# A minibinder against a Staphylococcus DUF1642 protein

A tyrosine on one of the target's strands, the second of two in a row, offered a binder both a flat ring to lean on and a hydroxyl to hydrogen-bond with. It belonged to a DUF1642 domain-containing protein from Staphylococcus, which was paired here with an 88-residue minibinder. Nothing below was measured: every structure and every effect on binding was predicted.

Target sequence: MADQRTIVDGRYAEYQGEIFRVINEFSPKLKLVTENPKAEAWGFKAQTTKHTNHTLYYKEVKRTEVDALYEIKHEARYGGTLFDLYYDAQGQSYIGTSEADKAEAFGLKETDEDYYSKPVEDDEYEPVIYRNDLE

Starting binder: MRRIRLRFGRRVVVFDVLPDDVEAALRLEDPDPRKAVQFASWLLRRHRRRIRKELRRLGFPPVYAEVTVYVEVNGRLAGPVSLEIPVR

The two are predicted to dock like this:
Amino acid sequence: MADQRTIVDGRYAEYQGEIFRVINEFSPKLKLVTENPKAEAWGFKAQTTKHTNHTLYYKEVKRTEVDALYEIKHEARYGGTLFDLYYDAQGQSYIGTSEADKAEAFGLKETDEDYYSKPVEDDEYEPVIYRNDLE
Amino acid sequence: MRRIRLRFGRRVVVFDVLPDDVEAALRLEDPDPRKAVQFASWLLRRHRRRIRKELRRLGFPPVYAEVTVYVEVNGRLAGPVSLEIPVR
């Protein structure tokens, strides 16, 4: 398995011995995506878009065709409690939650509709990598 | 072409509304690829209601919108970040 500390948040599927990102939620078929052109050997099709010069490779598969389906999420443990962990465009770390009682208890302020957050330094929290198997 | 503009801090991300999906680019220089993807993912998730409202106003026909941000850091693709938004 790839090093989880460098893997991006998202949904992933193990398909024919390889791991692919899953980009859809509601369709009964899974839409797999990869940047690896070798995926054409597994029947992935290249697509281009004006929004990037990079070619992406896509394939729709049935849930029954994948050996695993899971989600990776990075969270922050701050003051013994788990929060969403996210960043701004410059890499400043933030913790956040939609739970108002939790926000009040830890001094988070409403910074978006129904959402509370505050900036944190990297030594104020412990990053936690969470894998949730989706079957 | 219809477009949706969202402010992400000091940045404006412009989403092109296509017949069956919605696409944007986000090009960053400094954060590592995981931070860049997390930034994009968080902003999409936090803006999903506003995106839905704009898609309804624009008459977007499909029941679900596949909204994708192509995130690049220093010219390298960190990943597509996608979110399906129920428009209806």

That tyrosine was target Y87. The binder's helix surrounded it with R34, K35, Q38 and F39, while binder W42 lay against target Y86 and Y115. The binder's strands covered another patch, which included target I23, F26, H51 and L56.

Each trial mutated the running best, and its mutations were carried forward only if the design improved. Below, residues belong to the binder unless marked as the target's.

## Trial 1: F to I at position 39, R to K at 46, L to S at 83

My read on these mutations was a probable large loss in predicted affinity. In the helix, F39 had covered target Y87, D88 and A89, and R46 had rested on target Y115. Strand residue L83 had only grazed target E25. The variant could not be placed reliably, so its contacts were unknown. Branched isoleucine may have been a poor substitute for a flat ring, and serine may have weakened the fold.

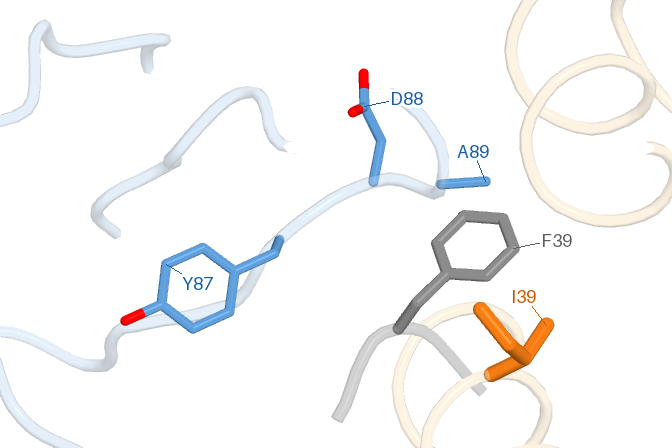
F to I at position 39 is shown by target Y87, D88 and A89, with the old side chain gray, the new one orange and target residues blue. The close-ups each come from a single predicted structure, whose polar contacts are dashed; the text goes by what most predictions agree on, which may be fewer bonds.

## Trial 2: R to N at position 27, Y to V at 64, L to N at 77

These strand mutations weakened predicted binding. Position 27 lost its hydrogen bond to the backbone of target H51, and position 64 let go of target F26. L77 had nestled among target E35, H54 and L56, whereas N77 hydrogen-bonded to the first two and left the leucine. New polar bonds, which must compete with water, perhaps failed to repay the lost nonpolar contact.

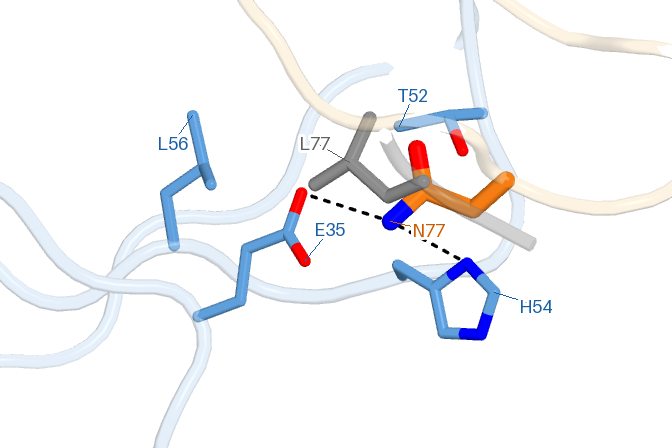
L to N at position 77 is shown with target E35, T52, H54 and L56.

## Trial 3: E to A at position 66, E to P at 72, A to S at 78

This set left the binder's modelled hold far looser than that of the running best. E66 had formed a salt bridge with target K31, E72 had hydrogen-bonded to target T52, and A78 had brushed target E35. No dependable complex emerged. Alanine cannot form a salt bridge, and proline, which lacks a backbone NH, may have disrupted its strand.

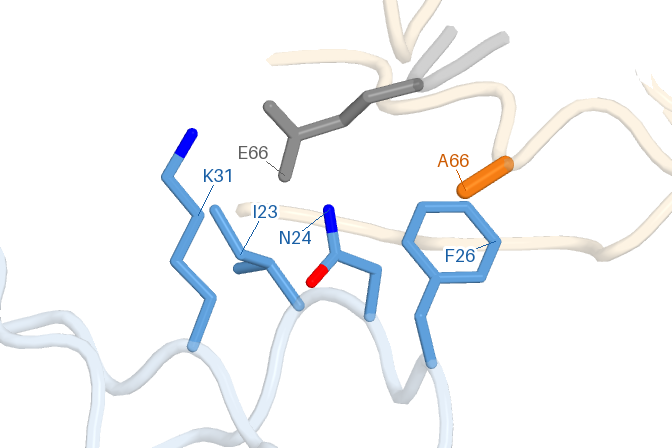
E to A at position 66 is shown with target I23, N24, F26 and K31.

## Trial 4: R to Q at position 46, R to V at 48, T to I at 68

Following these mutations, the target was predicted to be bound better than by the running best, and all three were carried forward. In the helix, Q46 traded contact with target Y115 for a hydrogen bond to target T111. Position 48, previously without a steady partner, gained a backbone hydrogen bond to target D112. On a strand, I68 reached target I23, a natural nonpolar pairing that threonine had not made.

The binder also shifted, bringing S41 onto target Y86 and W42 onto target D88 and Y94, while Q38 lost its hydrogen bond to target D9. No single mutation could take the credit.

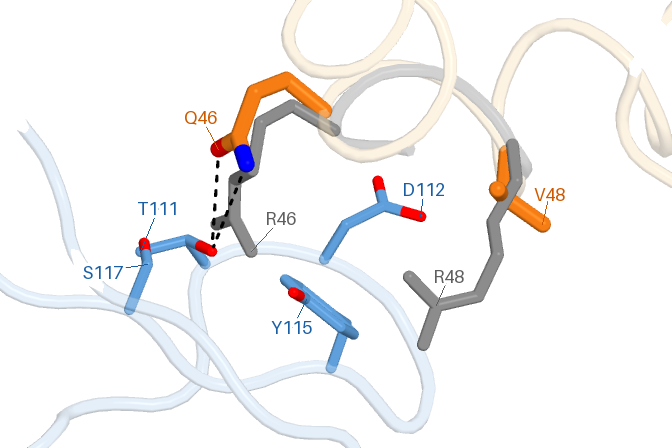
R to Q at position 46 and R to V at 48 are shown with target T111, D112 and Y115, the old binder overlaid on the new pose.

## Trial 5: A to F at position 24, R to Q at 34, H to L at 47

I read this trial as a steep drop in predicted affinity. R34 had lain against target H74 and hydrogen-bonded to target Y87, but the shorter Q34 merely skimmed target R5. F24 made no more of target H51 than alanine had, and L47 lost a faint touch on target D112. The binder moved, possibly because its helix missed arginine's reach.

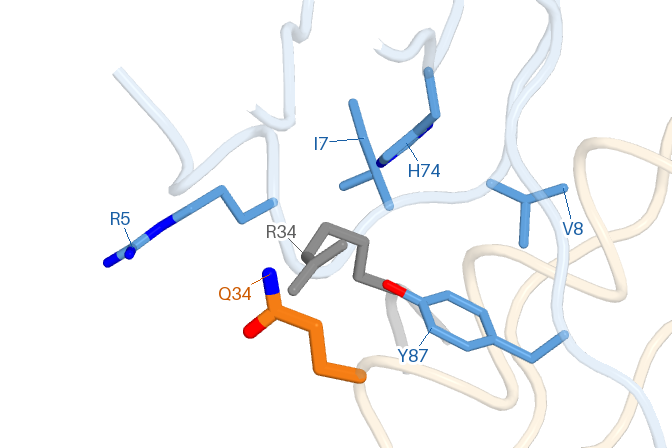
R to Q at position 34 is shown with target R5, H74 and Y87.

## Trial 6: S to G at position 41, R to M at 52, Y to F at 70

These mutations greatly weakened computed binding. S41 had touched target Y86, and R52 had paired with target E113. Y70 had sat among target I23, L56 and Y58, hydrogen-bonding to the last. With no trustworthy placement for the variant, the missing charge, the missing hydroxyl and a flexible glycine in the helix all remained plausible causes.

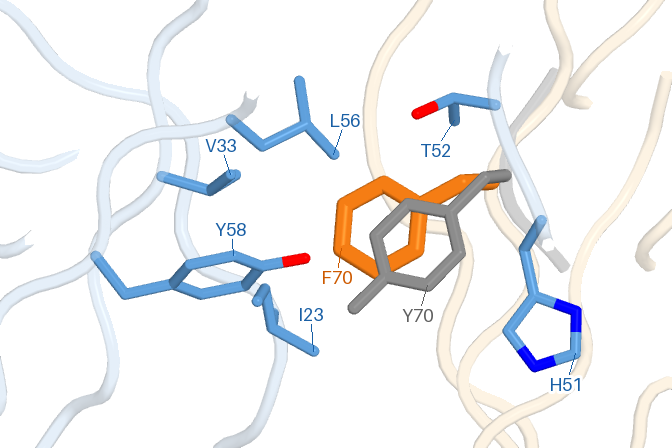
Y to F at position 70 is shown with target I23, L56 and Y58, the variant overlaid on the earlier pose.

## Trial 7: F to Y at position 39, Y to L at 64, A to I at 78

The predicted hold ended up much looser than the running best's. Y39 kept phenylalanine's contacts with target Y87, D88 and A89, and position 64 had no steady partner before or after. I78 met target V8 but gave up the backbone hydrogen bond to target R21, suggesting that its bulk displaced the strand. R34 and Q38 also lost their hydrogen bonds to target Y87 and L85.

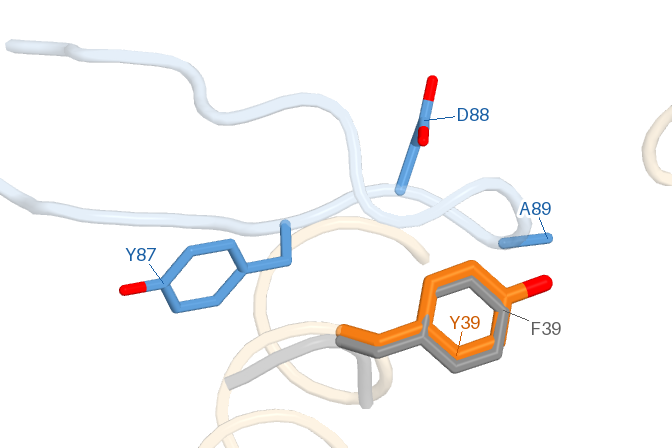
F to Y at position 39 is shown with target Y87, D88 and A89.

## Trial 8: R to K at position 34, V to S at 37, R to K at 45

After these helix mutations, the target was expected to be bound far worse. K34 touched target T6 and H74 but lacked the hydrogen bond to target Y87, while S37 stayed on target V8. R45 had bonded to target Y86 and leaned on target Y115, whereas K45 sat near the like charge of target K73. Positive charge alone apparently did not replace arginine's broad hydrogen-bonding tip.

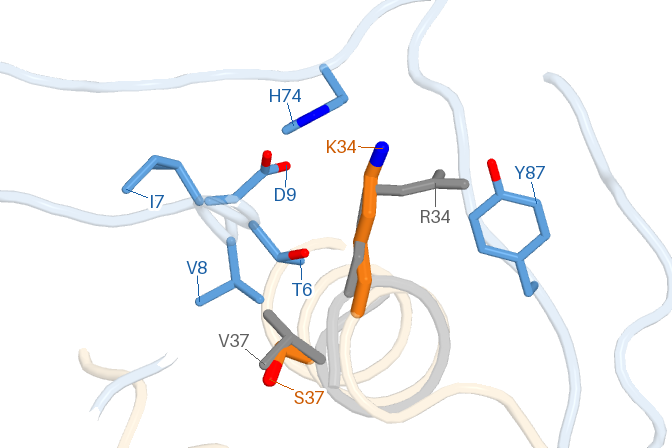
R to K at position 34 and V to S at 37 are shown with target T6, V8, H74 and Y87.

## Trial 9: Q to A at position 38, R to K at 52, E to S at 66

My reading here was a large loss in modelled affinity. A38 still touched target Y87 but could not supply glutamine's hydrogen bond to the backbone of target L85. K52 dropped the salt bridge to target E113. S66 stayed against target N24 and added a hydrogen bond, and the shifted binder found salt bridges elsewhere, but these evidently did not compensate.

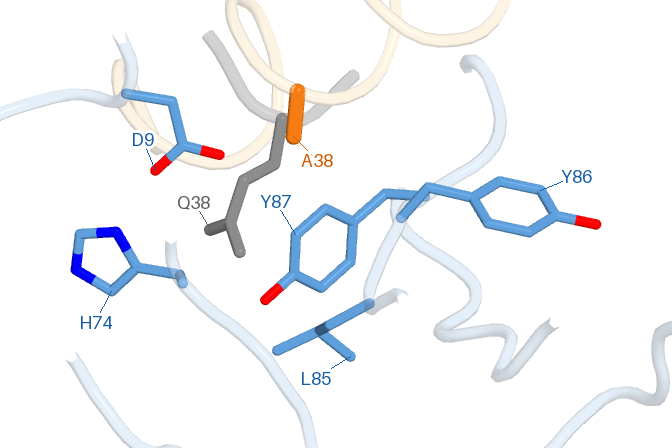
Q to A at position 38 is shown with target D9, L85 and Y87.

## Trial 10: F to M at position 39, R to G at 76, L to F at 77

This combination sharply weakened predicted binding. M39 no longer reached target A89. G76 lost the salt bridge to target E35, and F77 lost the backbone hydrogen bond to the same glutamate, although its ring spread over target T52, H54 and L56. Wider coverage seemed a poor exchange for those polar anchors.

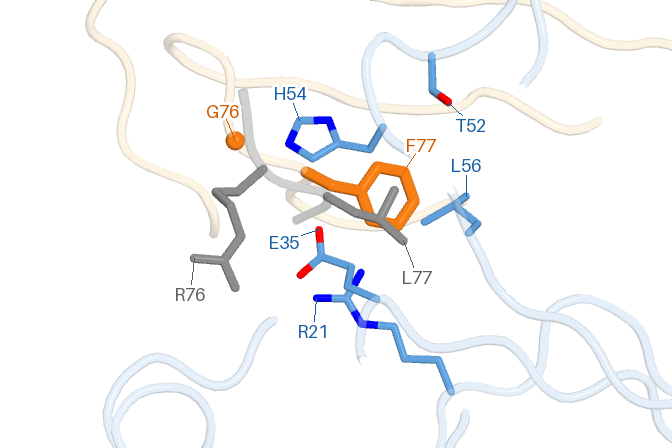
L to F at position 77 and R to G at 76 are shown with target E35, T52, H54 and L56.

## Trial 11: Y to S at position 64, R to M at 76, A to V at 78

These strand mutations left the computed grip far looser than the running best's. Neutral M76 forfeited the salt bridge to target E35, and V78 lost the backbone hydrogen bond to target R21. S64 gained only a glancing touch on target F26. The binder shifted, plausibly because the strand bearing positions 76 and 78 was less firmly tethered.

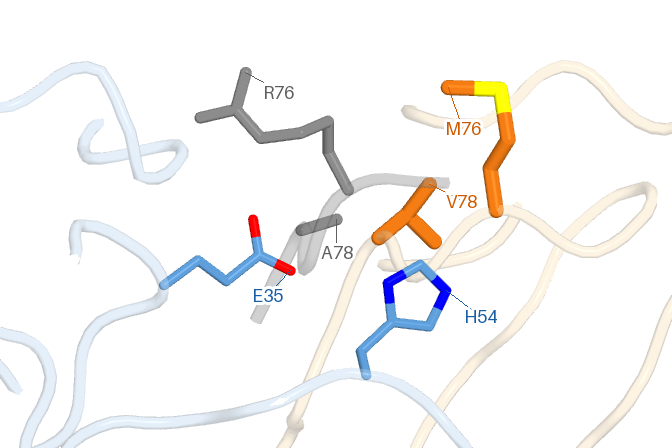
A to V at position 78 and R to M at 76 are shown with target E35 and H54.

## Trial 12: R to L at position 27, R to V at 34, Q to L at 38

With these mutations, the target was predicted to be bound much worse. Each removed a hydrogen bond: from R27 to the backbone of target H51, from R34 to target Y87, and from Q38 to the backbone of target L85. V34 and L38 both settled against target H74, but nonpolar contact apparently could not stand in for the lost donors.

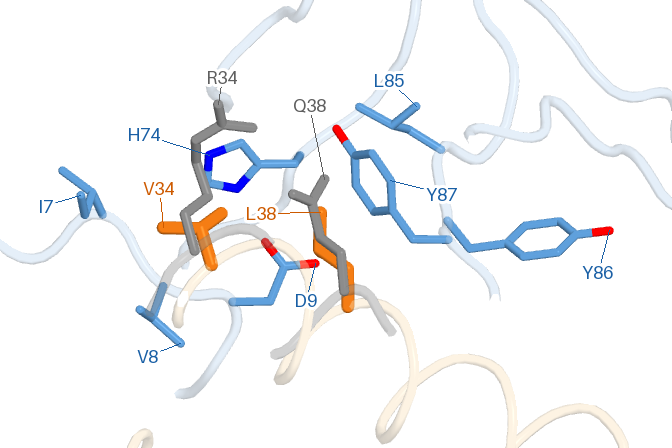
Q to L at position 38 and R to V at 34 are shown with target I7, H74, L85 and Y87.

## Trial 13: P to S at position 33, Q to S at 46, V to Y at 48

I took this set as a probable large loss in computed affinity. Along the helix, P33 had grazed target V8, Q46 had bonded to target T111, and V48 had made a backbone hydrogen bond to target D112. The variant found no convincing position on the target, so its contacts could not explain the loss.

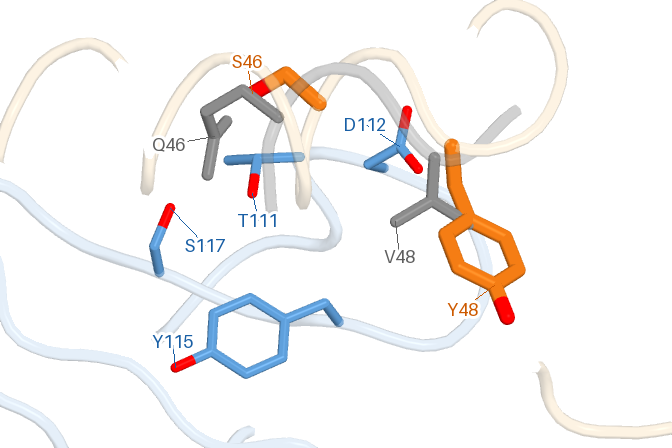
Q to S at position 46 and V to Y at 48 are shown with target T111, D112 and Y115, the variant overlaid on the earlier pose.

## Trial 14: M to D at position 1, R to N at 34, Y to F at 64

These mutations weakened modelled binding. D1 lost only a light touch on target K50, and F64 gained contact with target F26. N34 lay on target V8 instead of reaching target H74 and Y87, again suggesting that arginine's length and tip suited this spot. Elsewhere, Q46 lost its bond to target T111.

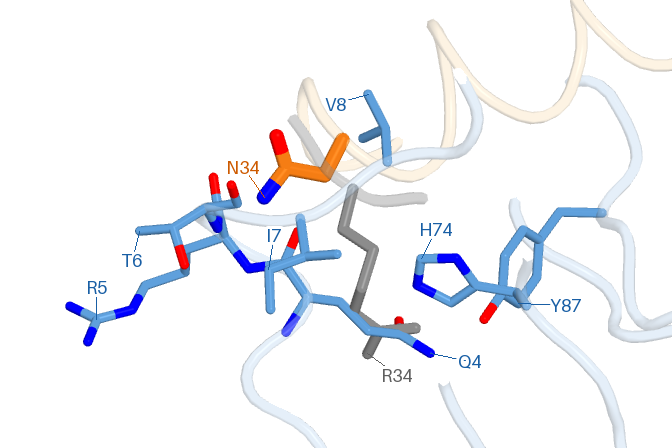
R to N at position 34 is shown with target V8, H74 and Y87.

## Trial 15: K to R at position 35, Y to L at 70, S to E at 82

This trio left the expected hold far looser than the running best's. K35 had rested on target Y87, Y70 had fitted against target I23, L56 and Y58, and S82 had just reached target I23. The new complex was too uncertain to interpret. Leucine lacked the hydroxyl for bonding to target Y58, and glutamate may have put a charge beside nonpolar surface.

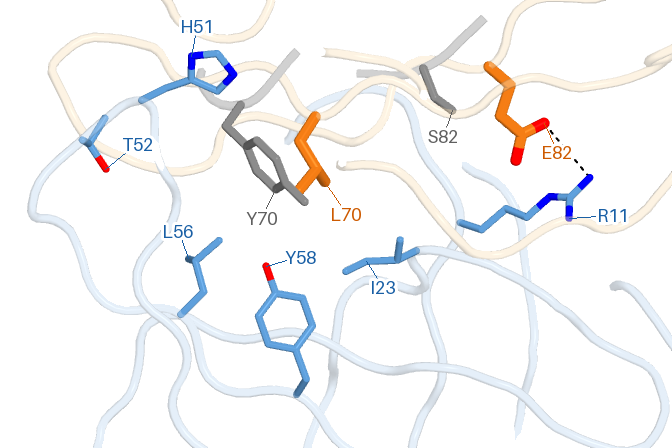
Y to L at position 70 and S to E at 82 are shown with target R11, I23, L56 and Y58, the variant overlaid on the earlier pose.

## Trial 16: Q to F at position 46, I to T at 68, E to P at 84

Following this set, the target was modelled as far more weakly bound. F46 exchanged the hydrogen bond to target T111 for contact with target Y115. T68 bonded to the backbone of target I23 instead of pressing against it, and P84 left target F26. The binder moved, and R34 lost target H74 and Y87. Undoing part of trial 4 may have hurt, as may a proline in a strand.

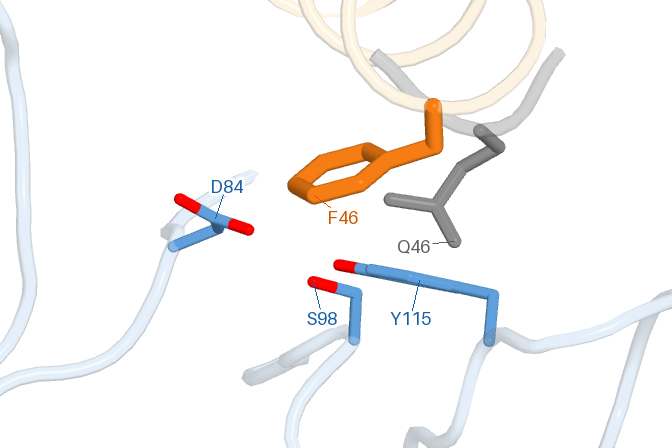
Q to F at position 46 is shown with target D84, S98 and Y115, the old binder overlaid on the new pose.

## Trial 17: Q to L at position 38, Q to N at 46, E to N at 66

My read was a heavy loss in predicted affinity. As in trial 12, L38 lay against target D9, H74 and Y87 but could not bond to the backbone of target L85. N46, one carbon shorter than glutamine, lost target T111, and N66 slipped off target N24. The repeat supported, without proving, a preference for glutamine at position 38.

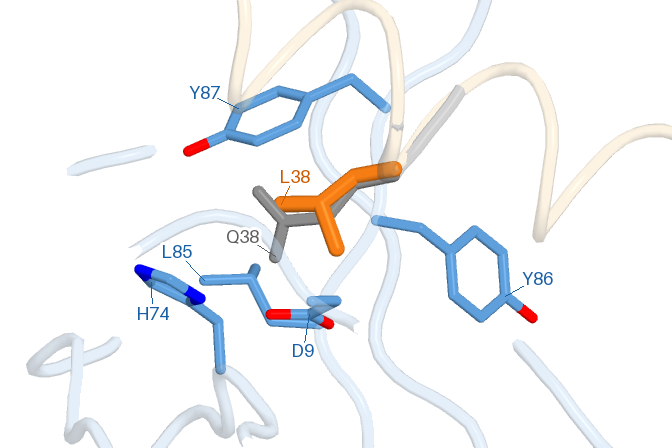
Q to L at position 38 is shown with target D9, H74, L85 and Y87.

## Trial 18: K to G at position 35, R to I at 45, R to N at 76

These mutations severely weakened predicted binding. K35 had lain on target Y87, R45 had engaged target Y86 and Y115, and R76 had paired with target E35. No reliable arrangement was found afterward. Removing long, positive side chains probably cost both the helix and the strand their footholds.

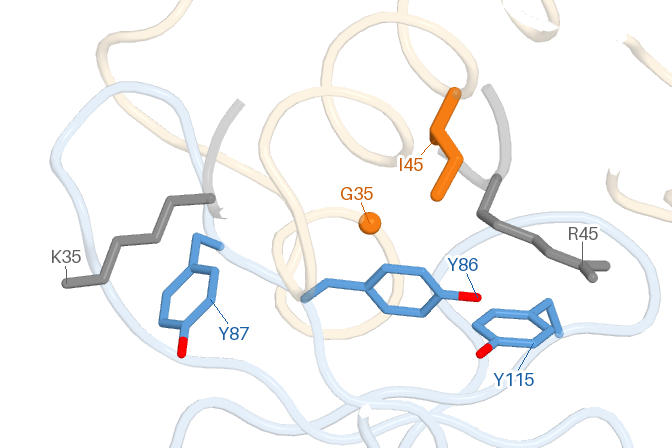
R to I at position 45 and K to G at 35 are shown with target Y86, Y87 and Y115, the variant overlaid on the earlier pose.

## Trial 19: G to E at position 9, W to F at 42, E to Y at 72

This set left the predicted hold tighter than the running best's, and all three mutations were kept. E72 had only skimmed target N53 and H54, whereas Y72 lay against the target's loop at T52 and H54. The smaller F42 retained target Y86, Y94 and S117 while releasing target D88, and loop residue E9 came just within reach of target A89 and Q90.

The gain came even though Q46 lost its bond to target T111 and P80 left target V33. The new ring at position 72 was a plausible cause, though it was never tested alone.

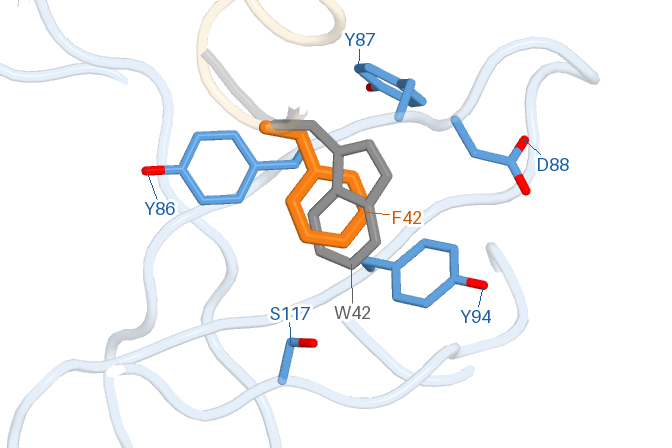
W to F at position 42 is shown with target Y86, D88, Y94 and S117.

## The resulting design

The best design overall came from trial 19 and combined its mutations with those of trial 4. It was predicted to bind better than the starting binder, with a confidently modelled interface.

Final binder: MRRIRLRFERRVVVFDVLPDDVEAALRLEDPDPRKAVQFASFLLRQHVRRIRKELRRLGFPPVYAEVIVYVYVNGRLAGPVSLEIPVR

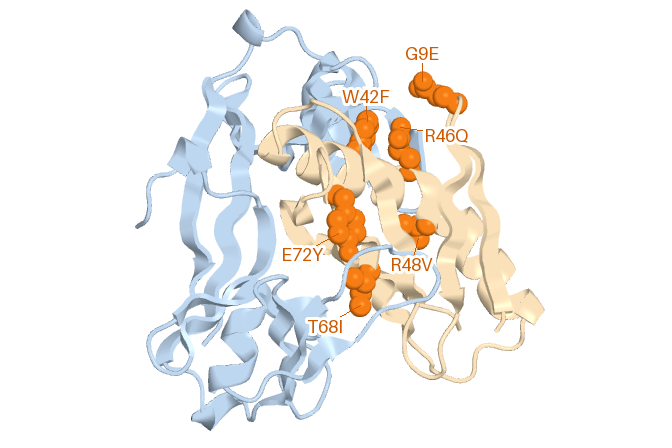
The final complex is shown with the target pale blue, the binder pale orange and side chains that differ from the start as orange spheres.

## What this target wanted from a binder

Because mutations always came in groups, each preference was an inference. On the helix, the predictions favored aromatic F39 and F42 over the target surface around Y86, Y87 and Y94. Around them, they favored long polar side chains: R34 against target H74, Q38 bonding to the backbone of target L85, R45 at target Y86 and Y115, and R52 paired with target E113.

On the strands, they favored nonpolar I68 on target I23, Y70 with its hydroxyl at target Y58, and aromatic Y72 against target T52 and H54. Positive R76 paired with target E35, while L77 and a small A78 kept backbone hydrogen bonds to target E35 and R21.

The predictions disfavored designs that traded these polar anchors for nonpolar bulk, replaced interface arginines with lysine, or introduced glycine into the helix or proline into the strands.